# Design review of a nanobody against ribosomal protein bS16

The target is small ribosomal subunit protein bS16 from unclassified Elusimicrobiota.

Target sequence: MAVAIKLKRIGKTLKPVYRVVVIHSKKRCQGAPIEELGHYNPSNKKDIFLNMERINHWIKIGAIVSDTVKGLIKKQTEVLKSI

Starting nanobody, numbered sequentially along the chain: QVKLQESGGGLVQPGGSLRLSCASSVPISSFYFMGWYRQAPGKQRELVAGILSDGTTLYADSVKGRFTISRDDAKNTVFLQMNSLTTEDTAVYYCNAREPRRYSTIVYWGQGTQVTVSS

Modelled complex:
């Protein structure tokens, strides 16, 4: 089973918002996400939500976590510590 | 409207213990994070302890081994057990909760409870 946890861009403006999703790796483009696992708003860098319970579930089944999402997992802790 | 109510603060001698409670007016399963922040006079607010929805806990280095955060979903309450208190723990302690929306996060703060550690 080839699934990945990655960011999916919402909106095409200068201020994008991202969903954190799990999706089939082999469907490379237009497929609907299997599940929404969070969001990230770069314009408001304190707005990181990661559903860690569901993320951990998918990792246990073998989902591949993109480097960008790995970075967000670390950044969530930094955000919580700073405010 | 979501409301967080802190209790359990007060005056305690160095080496003493206190247990803070933060009761939520809604199920705490609604939040992906609940935690305690503190602010001493003239200092910036800092994280003390937090708990994520998967049970992962976070602690400030200054409180590790002395403080324990826990949650009771049935009581809609998060607790902070504070042991071996020192005068440097004197601060107002604030409960914080973060509720996810699809594209944003709503952040809630309690009113704060004073903890004073003094001889």
């Amino acid at each position: 089973m080839a699934v990945a946890i990655k960011l999916k861009r919402i909106g095409k403006t200068l201020k994008p918002v991202y969903r954190v999703v799990v999706i089939h790796s082999k469907k490379r483009c237009q497929g609907a996400p299997i599940e929404e696992l969070g969001h990230y708003n770069p314009s408001n860098k304190k707005d990181i939500f990661l559903n860690m319970e569901r993320i951990n579930h998918w990792i246990k089944i073998g989902a591949i976590v993109s480097d960008t999402v790995k970075g967000l997992i670390k950044k969530q802790t930094e955000v919580l510590k700073s405010i | 409207q979501v409301k967080l109510q802190e209790s359990g603060g007060g005056l305690v001698q160095p080496g003493g213990s206190l247990r803070l409670s933060c009761a939520s007016s809604v199920p705490i399963s609604s939040f992906y994070f609940m935690g305690w922040y503190r602010q001493a006079p003239g200092k910036q607010r800092e994280l003390v302890a937090g708990i994520l929805s998967d049970g992962t806990t976070l602690y400030a280095d200054s409180v590790k081994g002395r403080f324990t955060i826990s949650r009771d979903d049935a009581k809609n309450t998060v607790f902070l057990q504070m042991n071996s208190l020192t005068t440097e723990d004197t601060a107002v302690y604030y409960c914080n909760a973060r509720e996810p929306r699809r594209y944003s996060t709503i952040v809630y703060w309690g009113q704060g409870t004073q903890v004073t550690v003094s001889s």

Every structure and binding outcome here is a prediction, and none has been measured.

## Phenylalanine 33 to tyrosine and serine 53 to asparagine

In the starting binder, Phe33 of CDR1 rests on target Leu80, while Ser53 of CDR2 only grazes target Glu53. The variant ranks higher and becomes the current lead.

Tyr33 keeps the same contact, and Asn53 hydrogen-bonds to target Asn51 and the backbone of Met52 and Glu53. The longer reach of the amide probably explains the gain, although neither change is tested alone.

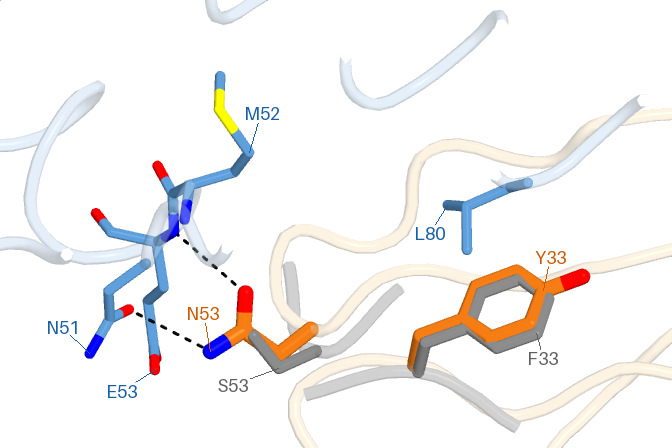
Serine 53 to asparagine and phenylalanine 33 to tyrosine, with old side chains gray, new ones orange, and target Asn51, Met52, Glu53 and Leu80 blue. The close-ups each come from a single predicted structure, whose polar contacts are dashed; the text follows the consensus of the predictions, so the two can differ.

## Asparagine 53 to tryptophan and arginine 101 to asparagine

Binder Asn53 holds those new hydrogen bonds, and Arg101 in CDR3 bonds through its backbone to target His39. The predicted effect of changing both is strongly negative.

Asn101 preserves the backbone bond, but Trp53 merely brushes target Phe49 and Asn51, and binder Asp54 loses target Glu53 and Asn56. The bulky indole seems a poor substitute for the amide, though position 101 may contribute.

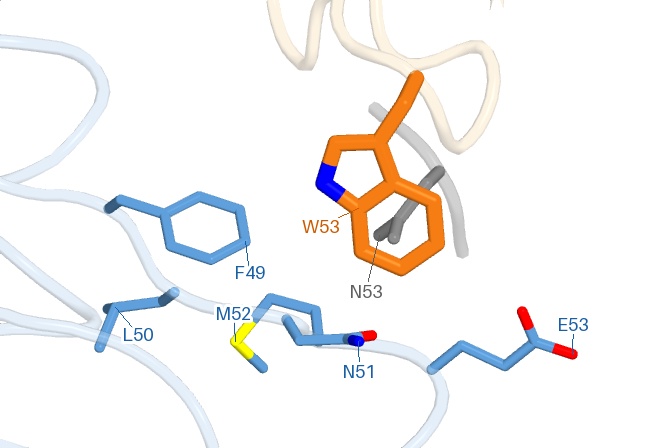
Asparagine 53 to tryptophan, beside target residues Phe49 through Glu53.

## Tyrosine 33 to isoleucine and arginine 101 to glutamate

Binder Tyr33 lies against target Leu80, and the Arg101 backbone bonds to target His39. This pair comes out far behind in the prediction.

Ile33 reaches target Phe49 and Leu80, but Glu101 has no stable contact, and binder Tyr32 and Ser104 lose hydrogen bonds. Reversing the charge may displace CDR3, or removing the ring may unsettle CDR1.

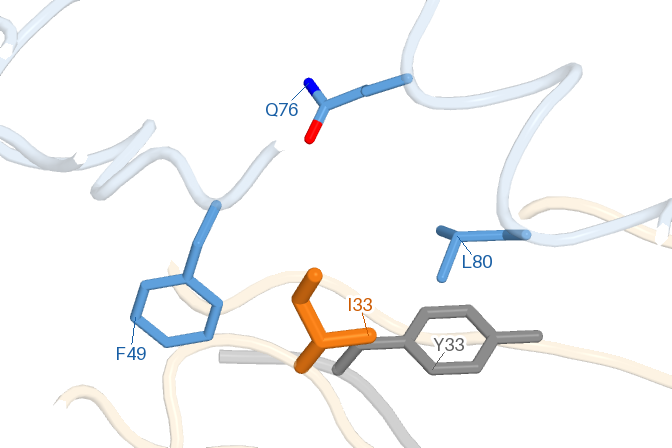
Tyrosine 33 to isoleucine, with target Phe49, Gln76 and Leu80.

## Leucine 52 to isoleucine and serine 104 to glycine

Binder Leu52 in CDR2 skims target Gln76 and Leu80, while Ser104 in CDR3 bonds through its backbone to target His39. The variant is expected to be a stronger binder, and both changes carry forward.

Ile52 settles against target Met52 and Leu80, suggesting that its branching fits this hydrophobic patch better. Gly104 keeps the backbone bond and may share the credit, although binder Thr105 loses its own bond to target His39.

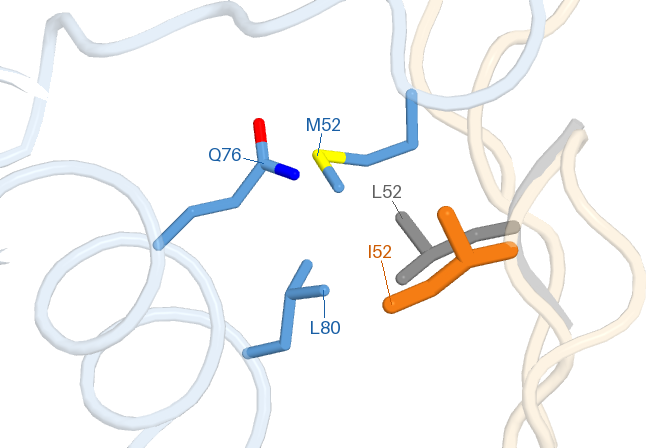
Leucine 52 to isoleucine, near target Met52, Gln76 and Leu80.

## Serine 29 to glycine

Binder Ser29 in CDR1 has no persistent contact with the target. The ranking is essentially unchanged, and the current lead keeps serine. Glycine finds no partner either, as fits a position outside the interface.

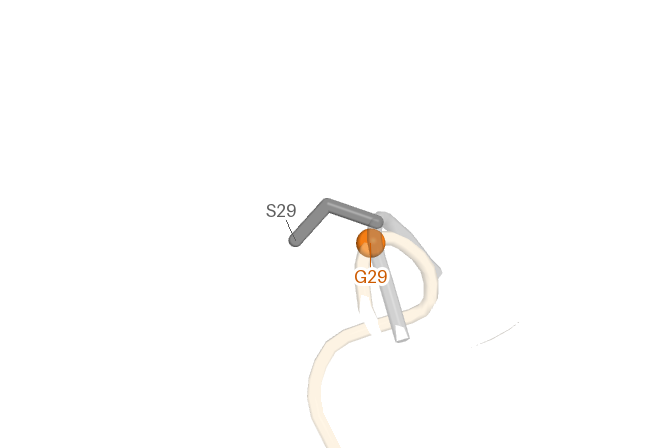
Serine 29 to glycine, with no target residue near enough to draw.

## Arginine 98 to leucine and arginine 102 to tyrosine

In the binder's CDR3, Arg98 leans on target Leu80 and Ile83. Arg102 forms a salt bridge with target Glu36 and, despite their like charges, lies against target Arg19, bonding to it through its own backbone. The variant ranks far lower.

The prediction cannot place this nanobody reliably. Losing the salt bridge is a plausible cause, but the two changes cannot be separated.

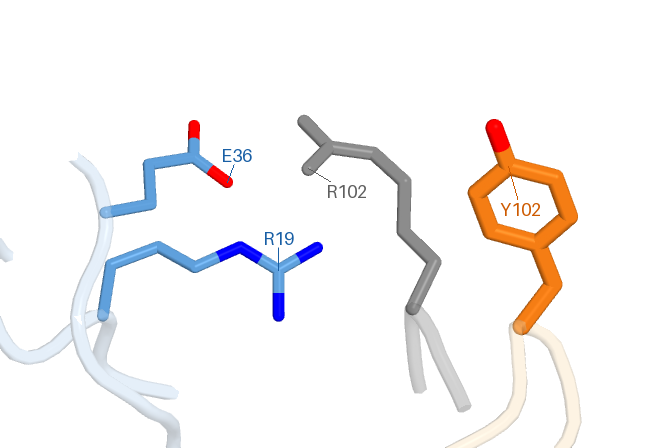
Arginine 102 to tyrosine, overlaid on the earlier design's pose, with target Arg19 and Glu36.

## Glycine 104 to lysine

The backbone of binder Gly104 hydrogen-bonds to target His39. Lysine here is expected to hurt.

Lys104 only brushes target His39 and Asp47, and binder Arg102 loses its backbone bond to target Arg19. Binder Thr105 gains bonds to target His39 and Asp47, apparently without compensating. A long side chain probably shifts the loop away from its preferred path.

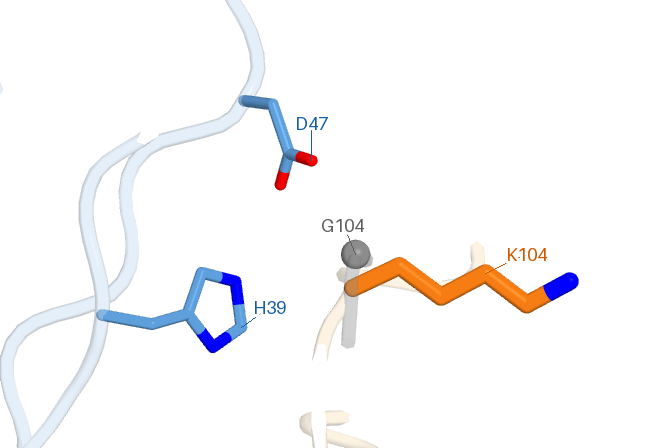
Glycine 104 to lysine, beside target His39 and Asp47.

## Asparagine 96 to phenylalanine and proline 100 to tyrosine

In the binder's CDR3, Asn96 lightly touches target Ile83, and Pro100 sits against target Phe49. The predicted effect is large and negative.

No dependable binding arrangement emerges, so contacts cannot explain the result. Proline may be shaping the loop, or the added rings may be too bulky.

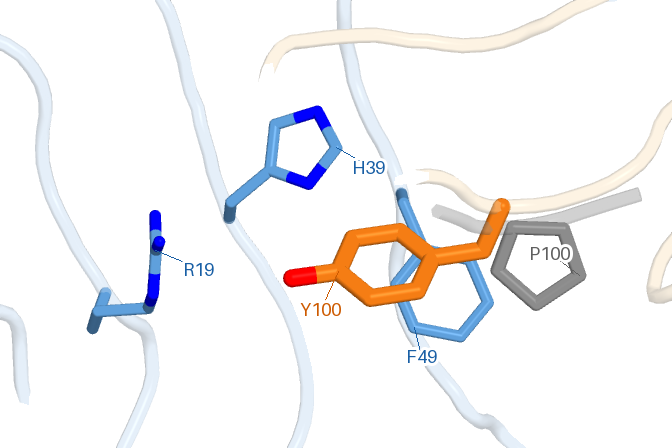
Proline 100 to tyrosine, with target Arg19, His39 and Phe49.

## Tyrosine 32 to asparagine and leucine 58 to isoleucine

Binder Tyr32 in CDR1 contacts target Phe49 and Gln76 and hydrogen-bonds to the backbone of target Ile48. Leu58 in CDR2 covers target Thr77 and Leu80. A much weaker binder is expected from this pair.

Asn32 keeps target Phe49 and bonds to the Leu50 backbone instead, while Ile58 retains only target Leu80. Reduced coverage of the target helix at Gln76 and Thr77 may be the cost, with either change responsible.

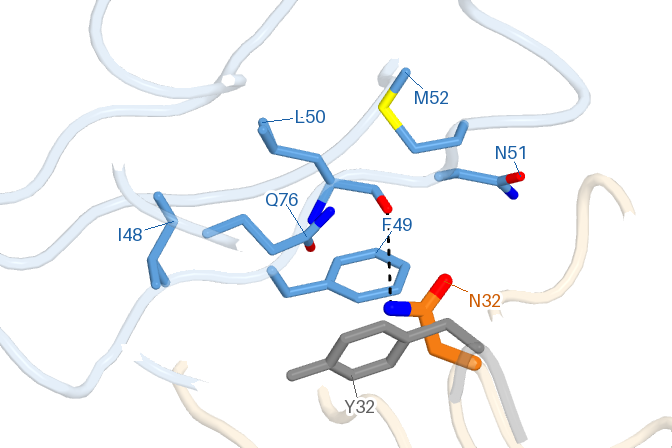
Tyrosine 32 to asparagine, with target Ile48 through Met52 and Gln76.

## Aspartate 54 to phenylalanine

Binder Asp54 in CDR2 touches target Met52 and hydrogen-bonds to target Asn56. In the prediction, phenylalanine falls far behind.

The ring rests on target Glu53 and cannot make that hydrogen bond. Binder Ile52 also loses target Met52, and Asn53 loses its bonds to the target backbone. A small polar group here appears to hold the neighboring CDR2 residues in place.

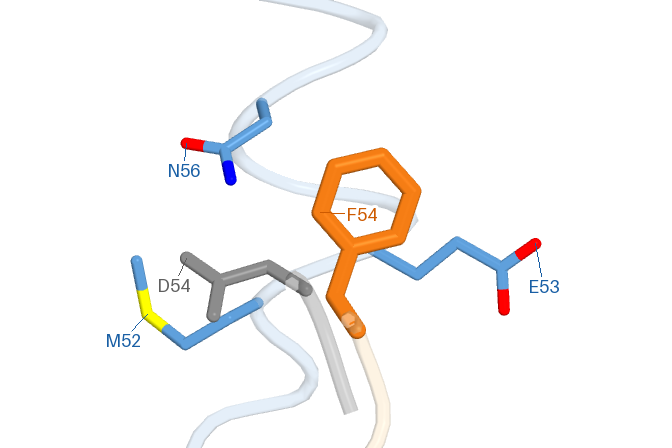
Aspartate 54 to phenylalanine, near target Met52, Glu53 and Asn56.

## Threonine 105 to valine

In the current lead, Thr105 of CDR3 makes only glancing contact with target His39, Asp47, Ile48 and Phe49. Valine is expected to help, and this variant takes over as the current lead.

Val105 packs against target Phe49, while binder Arg98 leaves target Leu80 and Ile83 to hydrogen-bond with the Lys46 backbone. The threonine hydroxyl was no longer bonding to the target, so a similarly sized methyl probably suits the aromatic neighbor better.

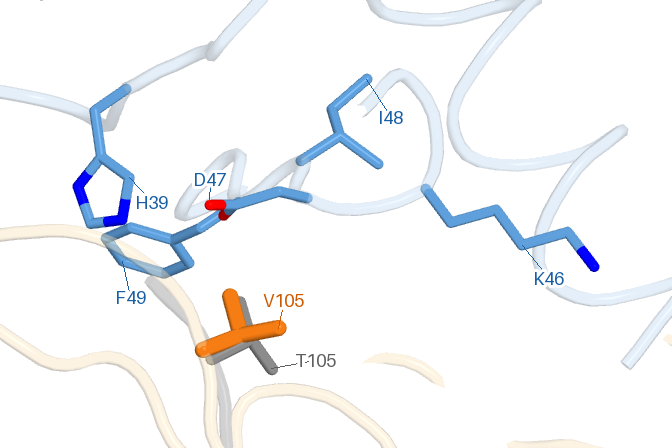
Threonine 105 to valine, with target His39 and Lys46 through Phe49.

## Glycine 104 to tyrosine

Binder Gly104 still meets target His39 through its backbone. With tyrosine, the design ranks much lower.

Tyr104 keeps that bond and adds contact with target Asp47, but binder Tyr32, Ile52 and Asn53 lose target Gln76, Met52 and Asn51, respectively. As with lysine, accommodating a large side chain seems to cost contacts elsewhere.

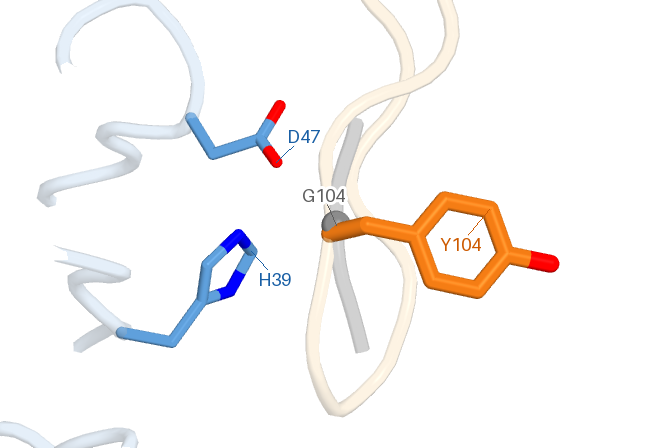
Glycine 104 to tyrosine, beside target His39 and Asp47.

## Tyrosine 33 to phenylalanine and arginine 102 to phenylalanine

Binder Tyr33 rests on target Leu80, and the Arg102 backbone bonds to target Arg19. Together these changes are expected to hurt badly.

The modelled complex is too uncertain to interpret. Phe33 is compatible with the starting interface, so suspicion falls on position 102, though this variant does not isolate it.

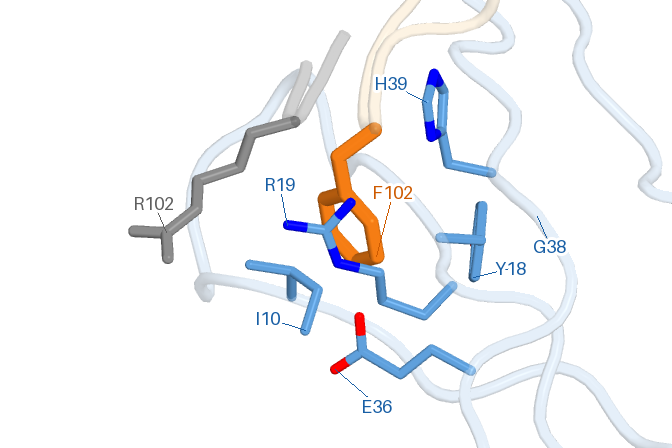
Arginine 102 to phenylalanine, overlaid on the earlier design's pose, with target residues including Arg19, Glu36 and His39.

## Aspartate 54 to alanine and asparagine 96 to aspartate

Binder Asp54 contacts target Met52 and bonds to target Asn56, while Asn96 just reaches target Ile83. The variant comes out far behind the current lead in the prediction.

Ala54 touches target Met52 and Glu53 without the hydrogen bond, and Asp96 has no lasting contact. Binder Arg98 also loses target Lys46. The missing Asn56 bond echoes the Phe54 variant, but the new charge at 96 may matter too.

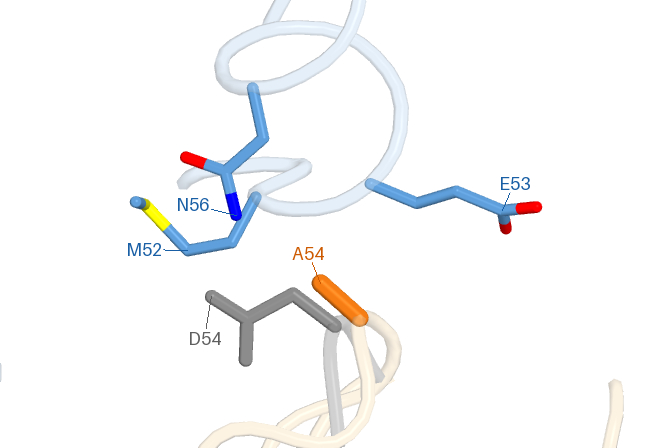
Aspartate 54 to alanine, near target Met52, Glu53 and Asn56.

## Valine 105 to isoleucine

Binder Val105 sits against target Phe49. The predicted effect of isoleucine is about neutral, so valine stays.

Ile105 loosely touches target His39 and Lys46 through Phe49, and binder Arg98 regains target Leu80. Both branched hydrocarbons seem acceptable, suggesting that nonpolar character matters more than close packing on the ring.

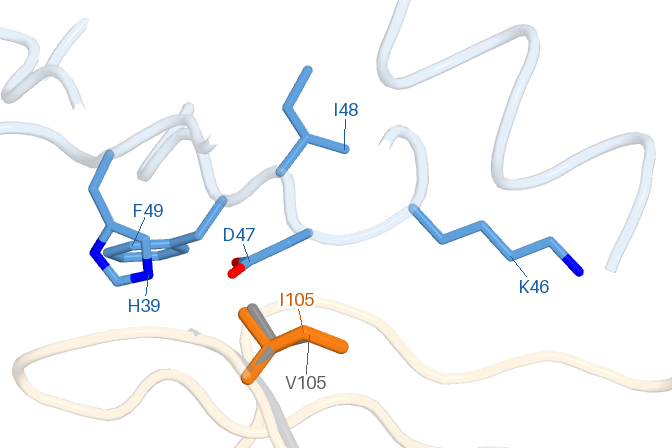
Valine 105 to isoleucine, with target His39 and Lys46 through Phe49.

## Isoleucine 52 to tyrosine and arginine 102 to proline

Binder Ile52 spans target Met52 and Leu80, and Arg102 makes its backbone bond to target Arg19. This variant is expected to be a far weaker binder.

It has no reliable placement on the target. Tyrosine could crowd the hydrophobic patch, while proline restricts the backbone and removes its amide hydrogen, and either might suffice.

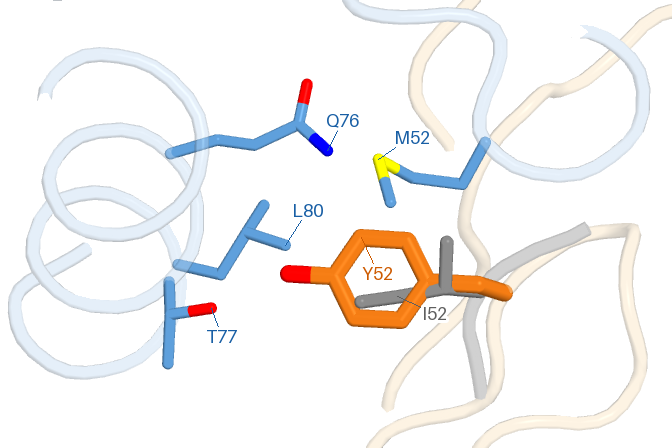
Isoleucine 52 to tyrosine, overlaid on the earlier design's pose, with target Met52, Gln76, Thr77 and Leu80.

## Asparagine 53 to leucine and leucine 58 to threonine

Binder Asn53 bonds to target Asn51 and the adjoining backbone, and Leu58 lies on target Leu80. The pair ranks far lower.

The prediction settles on no trustworthy complex. Leucine cannot supply the amide's hydrogen bonds and threonine offers less hydrophobic surface, so both changes may contribute.

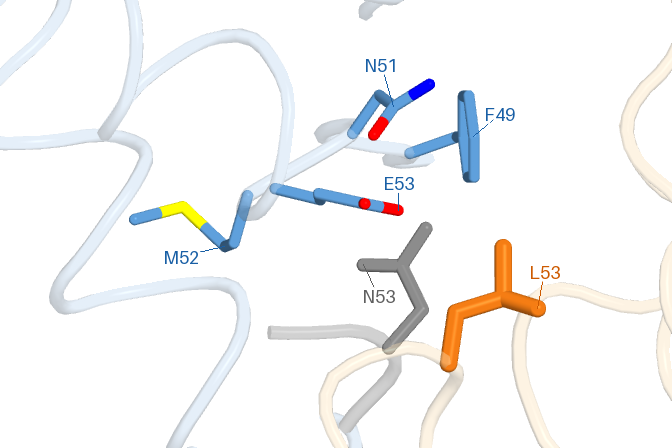
Asparagine 53 to leucine, beside target Phe49, Asn51, Met52 and Glu53.

## Tyrosine 103 to phenylalanine

Binder Tyr103 in CDR3 lies against target Arg19. Phenylalanine comes out roughly level in the prediction and is not carried forward.

Phe103 contacts target Ile10 and Val17 as well as Arg19, while binder Val105 loses its packing on target Phe49. These shifts may offset each other, and the hydroxyl appears dispensable.

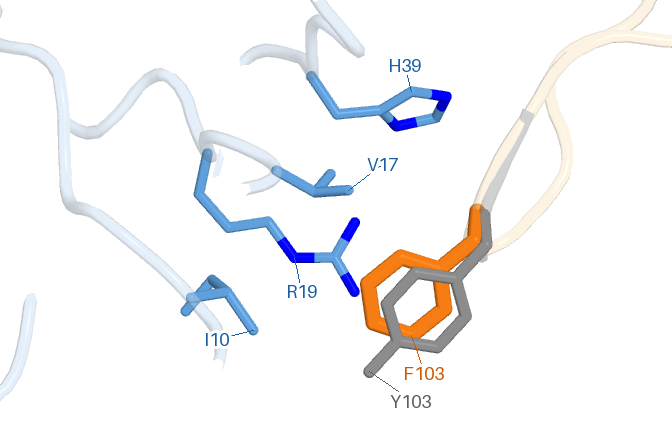
Tyrosine 103 to phenylalanine, with target Ile10, Val17, Arg19 and His39.

## The final design

The best design overall: QVKLQESGGGLVQPGGSLRLSCASSVPISSFYYMGWYRQAPGKQRELVAGIINDGTTLYADSVKGRFTISRDDAKNTVFLQMNSLTTEDTAVYYCNAREPRRYGVIVYWGQGTQVTVSS

It carries phenylalanine 33 to tyrosine, leucine 52 to isoleucine, serine 53 to asparagine, serine 104 to glycine and threonine 105 to valine. It ranks far higher than the starting nanobody, and its interface is predicted with confidence.

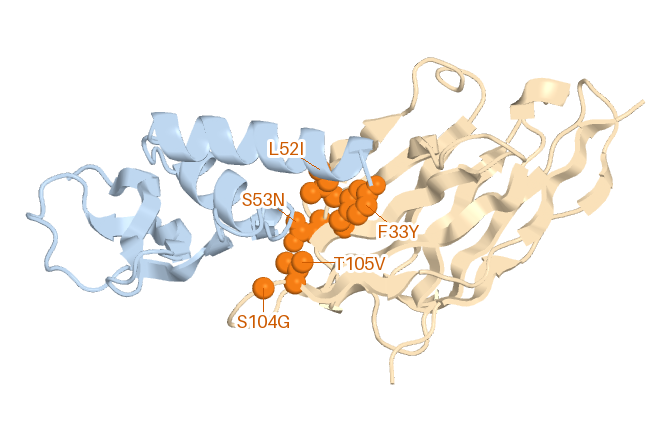
The final complex, with the target pale blue, the binder pale orange and side chains that differ from the start as orange spheres.

## What this target wants from a binder

The predictions favor hydrophobic cover around target Leu80, supplied by binder Tyr33, Ile52 and Leu58, and around target Phe49, supplied by binder Tyr32, Pro100 and Val105. Isoleucine serves about equally at 105. The binder's framework residues Tyr37, Arg45, Leu47 and Trp109 meet the target's C-terminal end, though no variant tests them.

In CDR2, the predictions favor compact hydrogen-bonding side chains: Asn53 for target Asn51 and the adjoining backbone, and Asp54 for target Asn56. CDR3 reaches target Arg19 and His39 through its backbone and fares best with Arg102, a tyrosine or phenylalanine at 103, and glycine at 104.

The clearest changes to avoid in the binder are large side chains at 104 and phenylalanine at 54, each predicted to hurt on its own. Hydrophobic residues at 53 and replacements of Tyr32, Leu58, Pro100, Arg101 or Arg102 also look unfavorable, although that evidence comes only from paired changes.